# Substitutions in a minibinder against a bacterial methyltransferase domain

## The target and its site

The target was a bacterial protein annotated as containing a methyltransferase type 11 domain, and the binder was a 64-residue minibinder.

Target sequence: MDWFLYLLEKLIHNLRLKLRSVSQITPNRFTNRKIIKLDLGCGGVKQKGFIGIDAILGPRVDLEYNLELGIPFPENSISEIYTSHFLEHLPDQKALFLLKEIKRVLKTNGKLTIVVPDLESSMQKFLKMSEKDKWSFGWQWIFGNQKKEYEFHKTGFSKNRIKNLLKKNKFKNIKIESSNKNIPSLIIRATI

Starting binder sequence: SREALRARIQRIKQDAQDTIADTRATHDEVRDSGISKPLERELQADINILKGIVAIANALLAAL

The site ran along the target's N-terminal helical stretch, where hydrophobic residues such as L5, L8, I12, L15, L19 and V22 lay among the charged E9, R16 and K18. It continued onto a neighboring surface that included Y65, L69, the loop from I71 to P74, and R104. The binder met it with two helices and their connecting loop.

All structures here were predicted, and every effect reflects a computed score for the interface, with nothing measured. Each trial made one substitution in the best design so far and was compared with that design.

## Trial 1: S36E

Binder S36, in the connecting loop, only grazed target I71, E101 and R104. Replacing it with glutamate was predicted to be deleterious, and the starting design was kept.

The glutamate brushed target Y65 and P72 and formed no salt bridge with R104. Binder I49 gained contact with target L15, but binder T26 lost target V22 and binder E29 no longer rested against target T26. A longer, charged side chain may have disturbed the seating of this end of the binder.

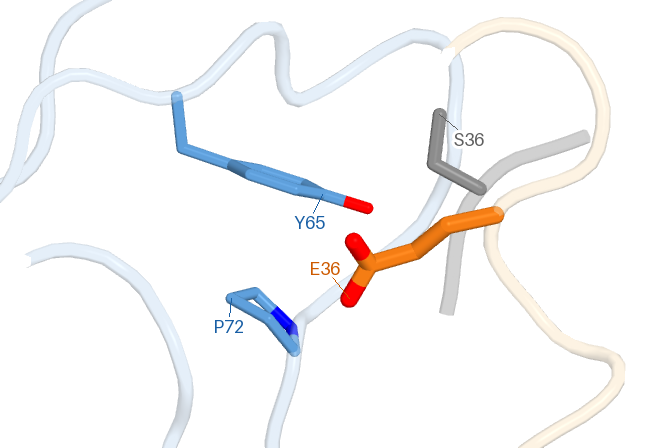
S36E near target Y65 and P72, with the old binder laid onto the new pose, the old side chain in gray, the new one in orange and target residues in blue. Only one of the repeated predictions is pictured each time, with dashes for its possible hydrogen bonds; the description keeps to bonds found in a majority of the models.

## Trial 2: L5F

Near the start of the first helix, binder L5 lay against target M1. Phenylalanine in its place was neutral by the score and was not adopted.

The ring kept the M1 contact and also reached target L5. This end of the interface probably had room for a larger group, with little to gain from it.

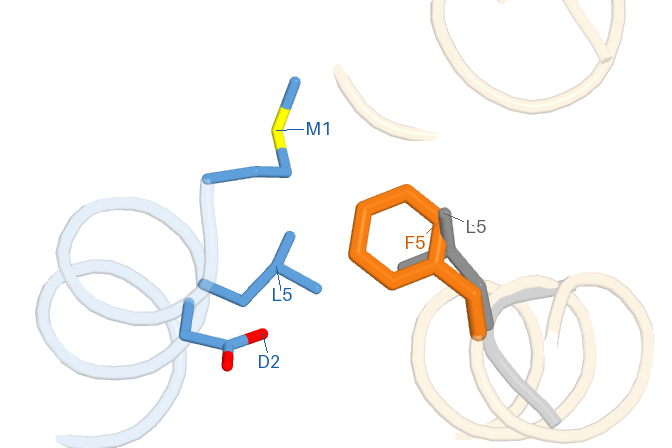
L5F with target M1, D2 and L5.

## Trial 3: I12V

Binder I12, in the first helix, sat against target L5, L8 and E9. Shortening it to valine made no appreciable difference in silico, so isoleucine stayed.

Valine lost target L5 but retained L8 and E9. The loss may have mattered little because binder R8 and I9 also covered target L5.

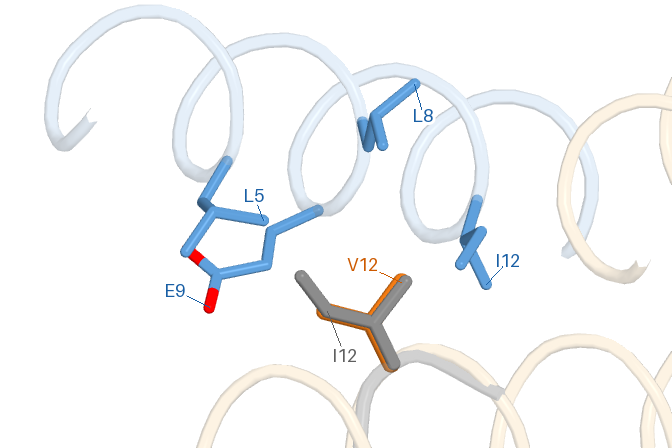
I12V with target L5, L8, E9 and I12.

## Trial 4: L5M

Binder L5, whose partner was target M1, was next changed to methionine. The substitution was predicted to be neutral and was left out.

Like phenylalanine, methionine touched both M1 and L5 of the target. Branched, aromatic and flexible side chains had fared alike, suggesting that the exact hydrophobic shape mattered little here.

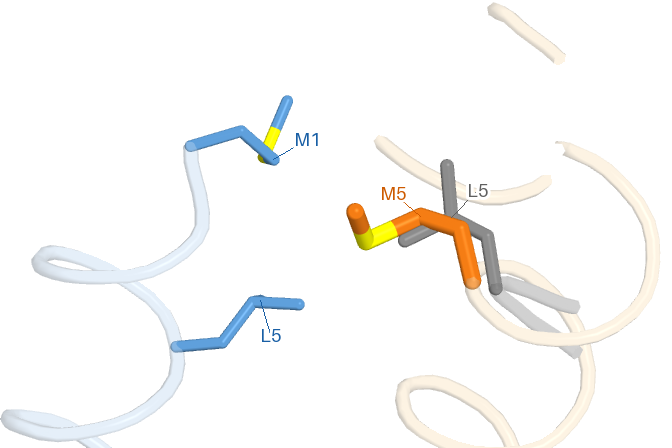
L5M with target M1 and L5.

## Trial 5: L39Y

Binder L39, early in the second helix, rested on target V22. With tyrosine there, the design was far inferior by the score and was set aside.

Tyrosine still touched V22, and binder I35 even gained contacts with target P27, F73 and P74. Those additions do not account for the decline, though they hint that the rigid ring shifted the neighboring loop.

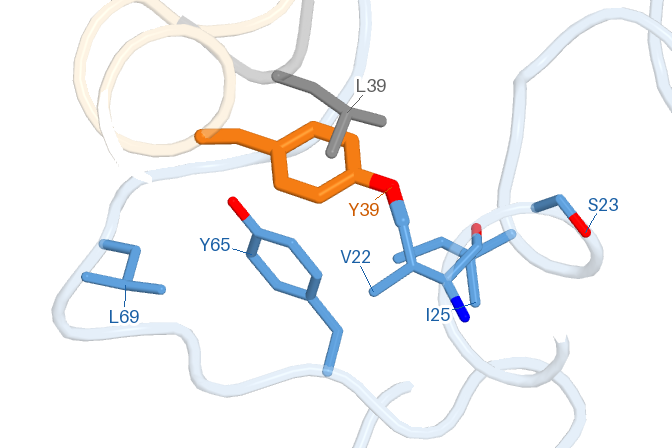
L39Y with target V22, S23, I25, Y65 and L69.

## Trial 6: L39V

The same binder leucine, in contact with target V22, was replaced by the smaller valine. This variant underperformed in silico, and leucine was retained.

Valine kept the V22 contact, but binder T26 lost its own, while binder I49 gained target L15. Valine is shorter than leucine and less favorable in helices, so a looser fit or a less stable helix could have contributed.

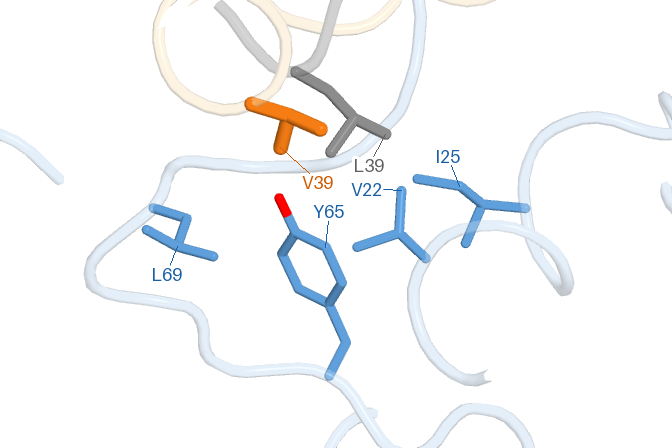
L39V with target V22, I25, Y65 and L69.

## Trial 7: A16W

Binder A16, in the first helix, made only glancing contact with target I12. A tryptophan there scored about level with the best design so far and was not carried forward.

The indole lay against target L8 and I12, and binder T19 gained target L15. On the second helix, however, binder I49 and I53 lost target L11, and binder D46 lost its close packing with target K18. The bulky ring seems to have won contacts for one helix at the other's expense.

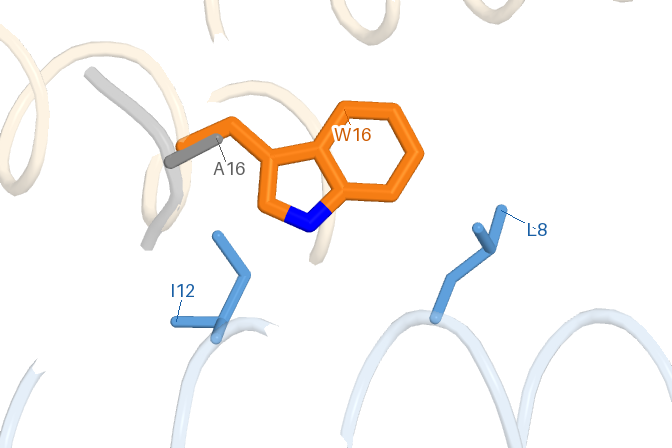
A16W with target L8 and I12.

## Trial 8: L39K

Lysine was substituted for binder L39, the residue resting on target V22. It was predicted to be strongly deleterious and was discarded.

The lysine still reached V22, while binder D46 lost its packing against target K18. A positive charge probably suited this largely nonpolar patch poorly, and an unbranched chain could not reproduce leucine's shape.

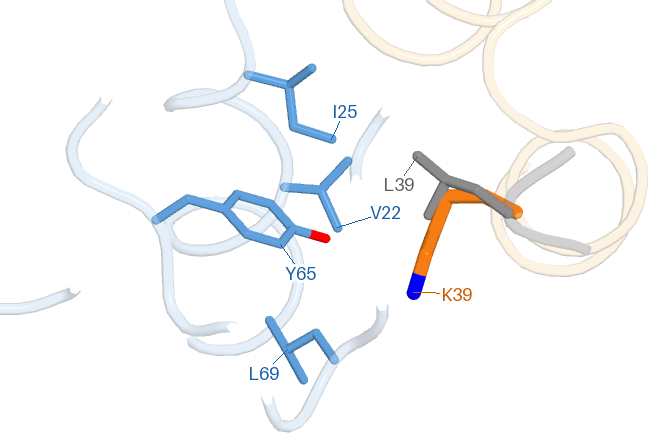
L39K with target V22, I25, Y65 and L69.

## Trial 9: E29K

Toward the end of the first helix, binder E29 touched target T26 and formed a hydrogen bond with it. Reversing its charge with lysine gave a design that was superior by the score, and E29K became part of the best design so far.

Lysine stayed against target T26 without the hydrogen bond, and no new partner appeared. The bond was apparently dispensable, but the contacts do not explain the gain.

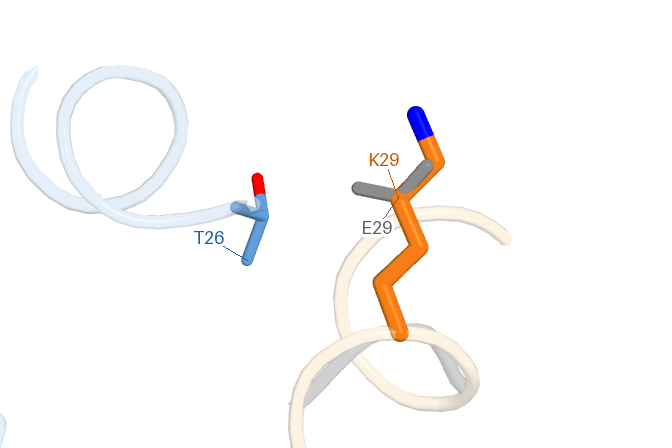
E29K with target T26.

## Trial 10: I35F

In the connecting loop, binder I35 leaned on target I25, and its backbone formed a hydrogen bond with the backbone of target F73. The phenylalanine variant underperformed by a wide margin in silico and was dropped.

The ring lay against target T31, P72, F73 and P74, having lost both I25 and the backbone bond. Binder T26 also lost target V22, although binder A16 and I49 gained target I12 and L15, respectively. The aromatic group probably could not fit where isoleucine had sat, and so moved the loop.

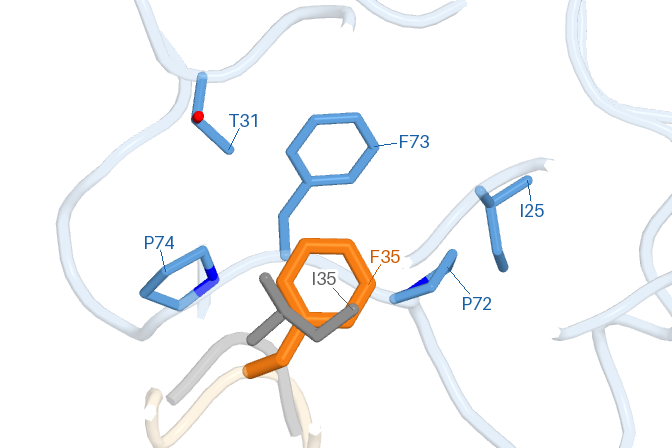
I35F with target I25, T31, P72, F73 and P74.

## Trial 11: L39W

Binder L39, still against target V22, was exchanged for tryptophan. The predicted effect was strongly deleterious, so the best design so far was unchanged.

Tryptophan contacted target K18, V22 and I25 and formed a hydrogen bond with the backbone of target L69. Around it, binder S33 and I35 gained target P27 and T26, respectively, while binder T26 lost target V22 and binder K29 lost target T26. Making room for the ring appears to have rearranged the neighborhood, at a cost that the new contacts did not repay.

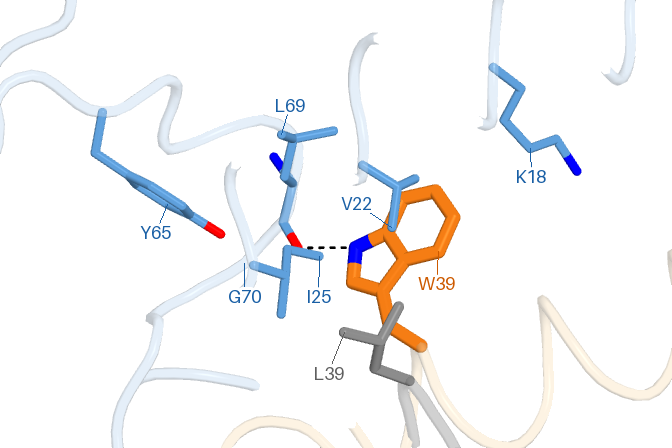
L39W with target K18, V22, I25, Y65, L69 and G70.

## Trial 12: I35W

Tryptophan was also tried in place of binder I35, which touched target I25 and shared a backbone hydrogen bond with target F73. By the score the result was far inferior, and isoleucine remained.

The new residue contacted target T26, P72, F73 and P74, with a hydrogen bond from its backbone to target R104. As with phenylalanine, the original contacts disappeared and binder T26 lost target V22. Together the two variants suggested that this position needed a compact side chain able to settle against I25.

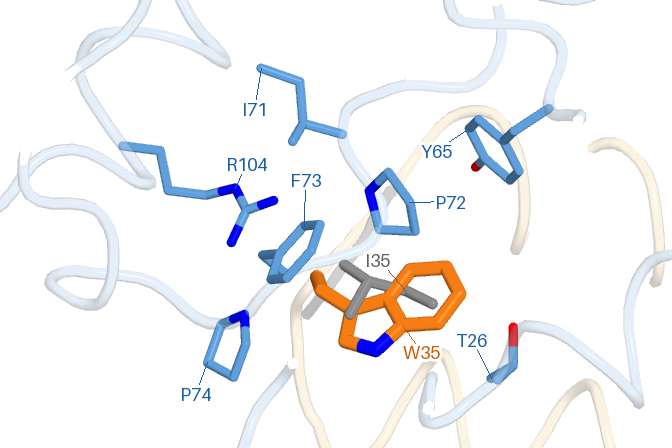
I35W with target T26, Y65, I71, P72, F73, P74 and R104, with the old binder laid onto the new pose.

## Trial 13: L39V with K29 present

Valine again replaced binder L39 over target V22, now in the design carrying E29K. It underperformed heavily in silico and was not kept.

Valine touched target V22 and I25, but binder I35 lost I25 and binder K29 lost target T26. Binder T26 gave up target V22 and formed a hydrogen bond with target S23. In both backgrounds, then, the smaller residue appeared to unsettle its neighbors' contacts.

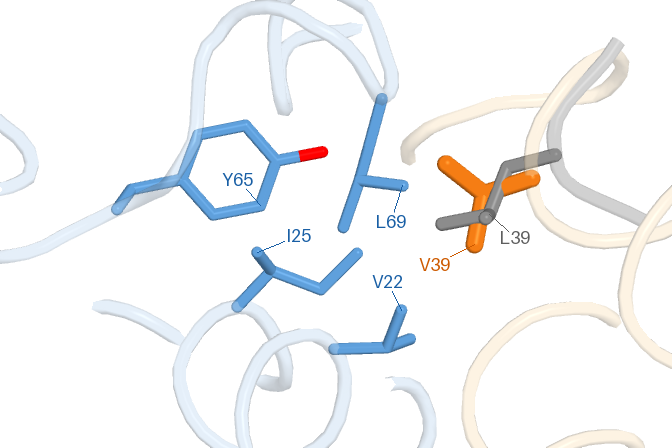
L39V in the E29K background, with target V22, I25, Y65 and L69.

## Trial 14: T19E

Midway along the first helix, binder T19 lay against target R16 and formed a hydrogen bond with it. Glutamate at this position was inferior by the score, so threonine was retained.

The glutamate kept the contact and made a salt bridge with R16, while binder A16 and I49 gained target I12 and L15, respectively. These contacts leave the decline unexplained. In general, an exposed salt bridge may add little, because both charges already interact well with water.

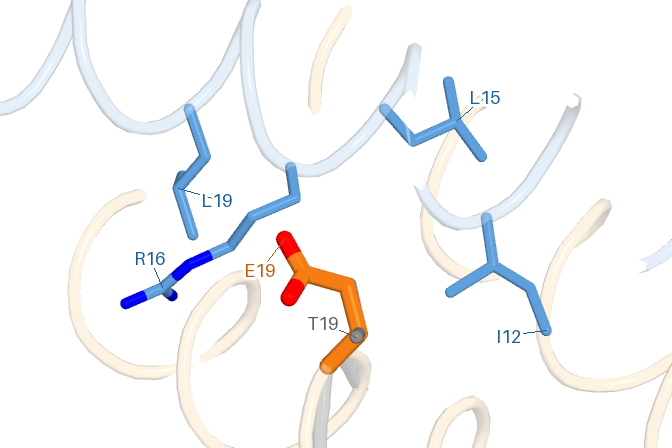
T19E with target I12, L15, R16 and L19.

## Trial 15: L39M

Binder L39, the partner of target V22, was changed to methionine, a hydrophobic residue of similar size. This was predicted to be highly deleterious and was not adopted.

Methionine reached target V22, I25 and Y65, so a lack of contacts was not the evident cause. Larger, smaller, charged and similarly sized replacements had all scored below leucine, which suggests that its particular branched shape suited the space.

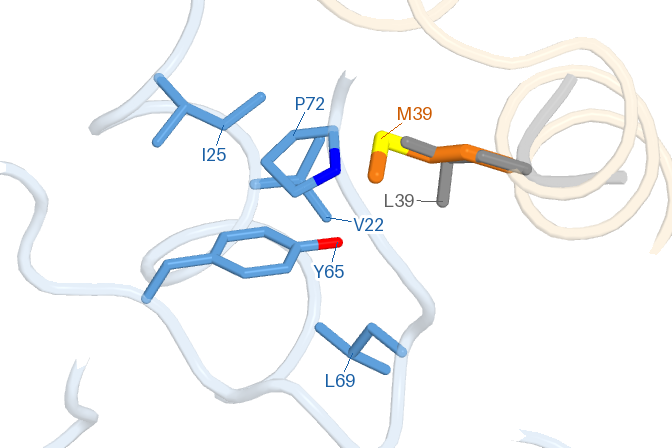
L39M with target V22, I25, Y65, L69 and P72.

## Trial 16: L60A

Near the end of the second helix, binder L60 only skimmed target M1, F4 and L5 in the best design so far. Trimming it to alanine was neutral in silico, and the leucine was left in place.

Alanine made no consistent contact with the target. The leucine had probably contributed little at this edge of the interface.

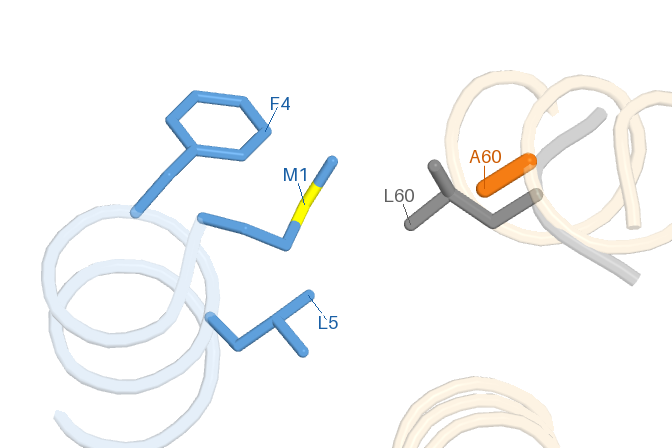
L60A with target M1, F4 and L5.

## Trial 17: E42Q

Binder E42, in the second helix, formed a salt bridge with target K18. Its uncharged counterpart, glutamine, outperformed it in silico, and the substitution was carried forward.

Glutamine gave up the salt bridge and formed a hydrogen bond with the backbone of target L69. Its amide can donate a hydrogen bond to a backbone carbonyl, which a charged carboxylate cannot, and this may explain the gain. Target K18 still had a salt bridge partner in binder D46.

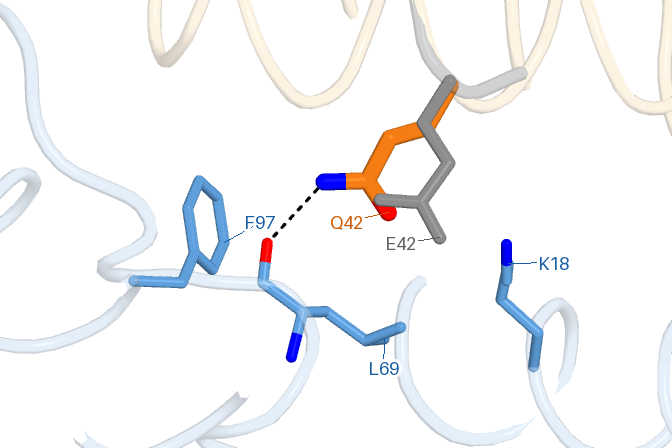
E42Q with target K18, L69 and F97.

## The resulting design

The best design overall carried E29K and E42Q. It was far superior to the start by the score, and its interface was predicted with confidence.

Final binder sequence: SREALRARIQRIKQDAQDTIADTRATHDKVRDSGISKPLERQLQADINILKGIVAIANALLAAL

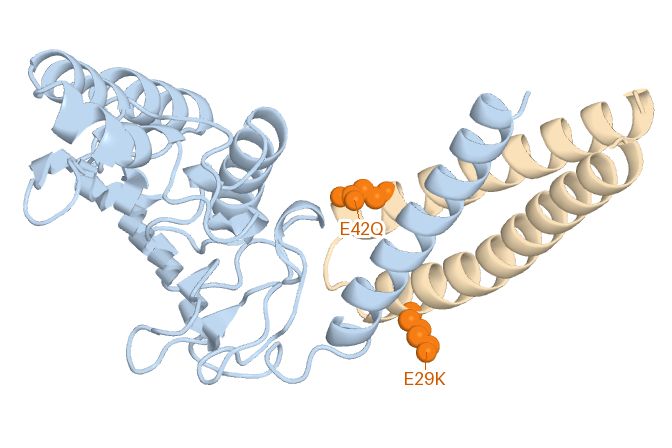
The whole final complex, with the target in pale blue, the binder in pale orange and the side chains that differ from the start as orange spheres.

## What this target wants from a binder

The predictions favored hydrophobic coverage of the target's N-terminal helical stretch. Binder I9 and I12 covered target L5, binder I49, L50 and I53 covered target L11, I12 and L15, and binder T23 and T26 covered target L19. Salt bridges ran from binder R8 to target D2 and E9, and from binder D46 to target K18. Most of these positions were never varied, so their importance was inferred from the modelled structure.

The most demanding positions tested lay in and beside the binder's loop. The predictions favored leucine at 39, against target V22, and isoleucine at 35, against target I25. They also preferred glutamine to glutamate at 42, where an amide could reach the backbone of target L69, and lysine to glutamate at 29. Binder positions 5, 12, 16 and 60 tolerated the nonpolar substitutions tried, without predicted benefit.

The changes to avoid, by these predictions, were aromatic rings at binder position 35, every replacement tried at 39, and glutamate at 19 or 36. Extra contacts often came with no gain, and the designs that scored best preserved the fit around target V22 and I25.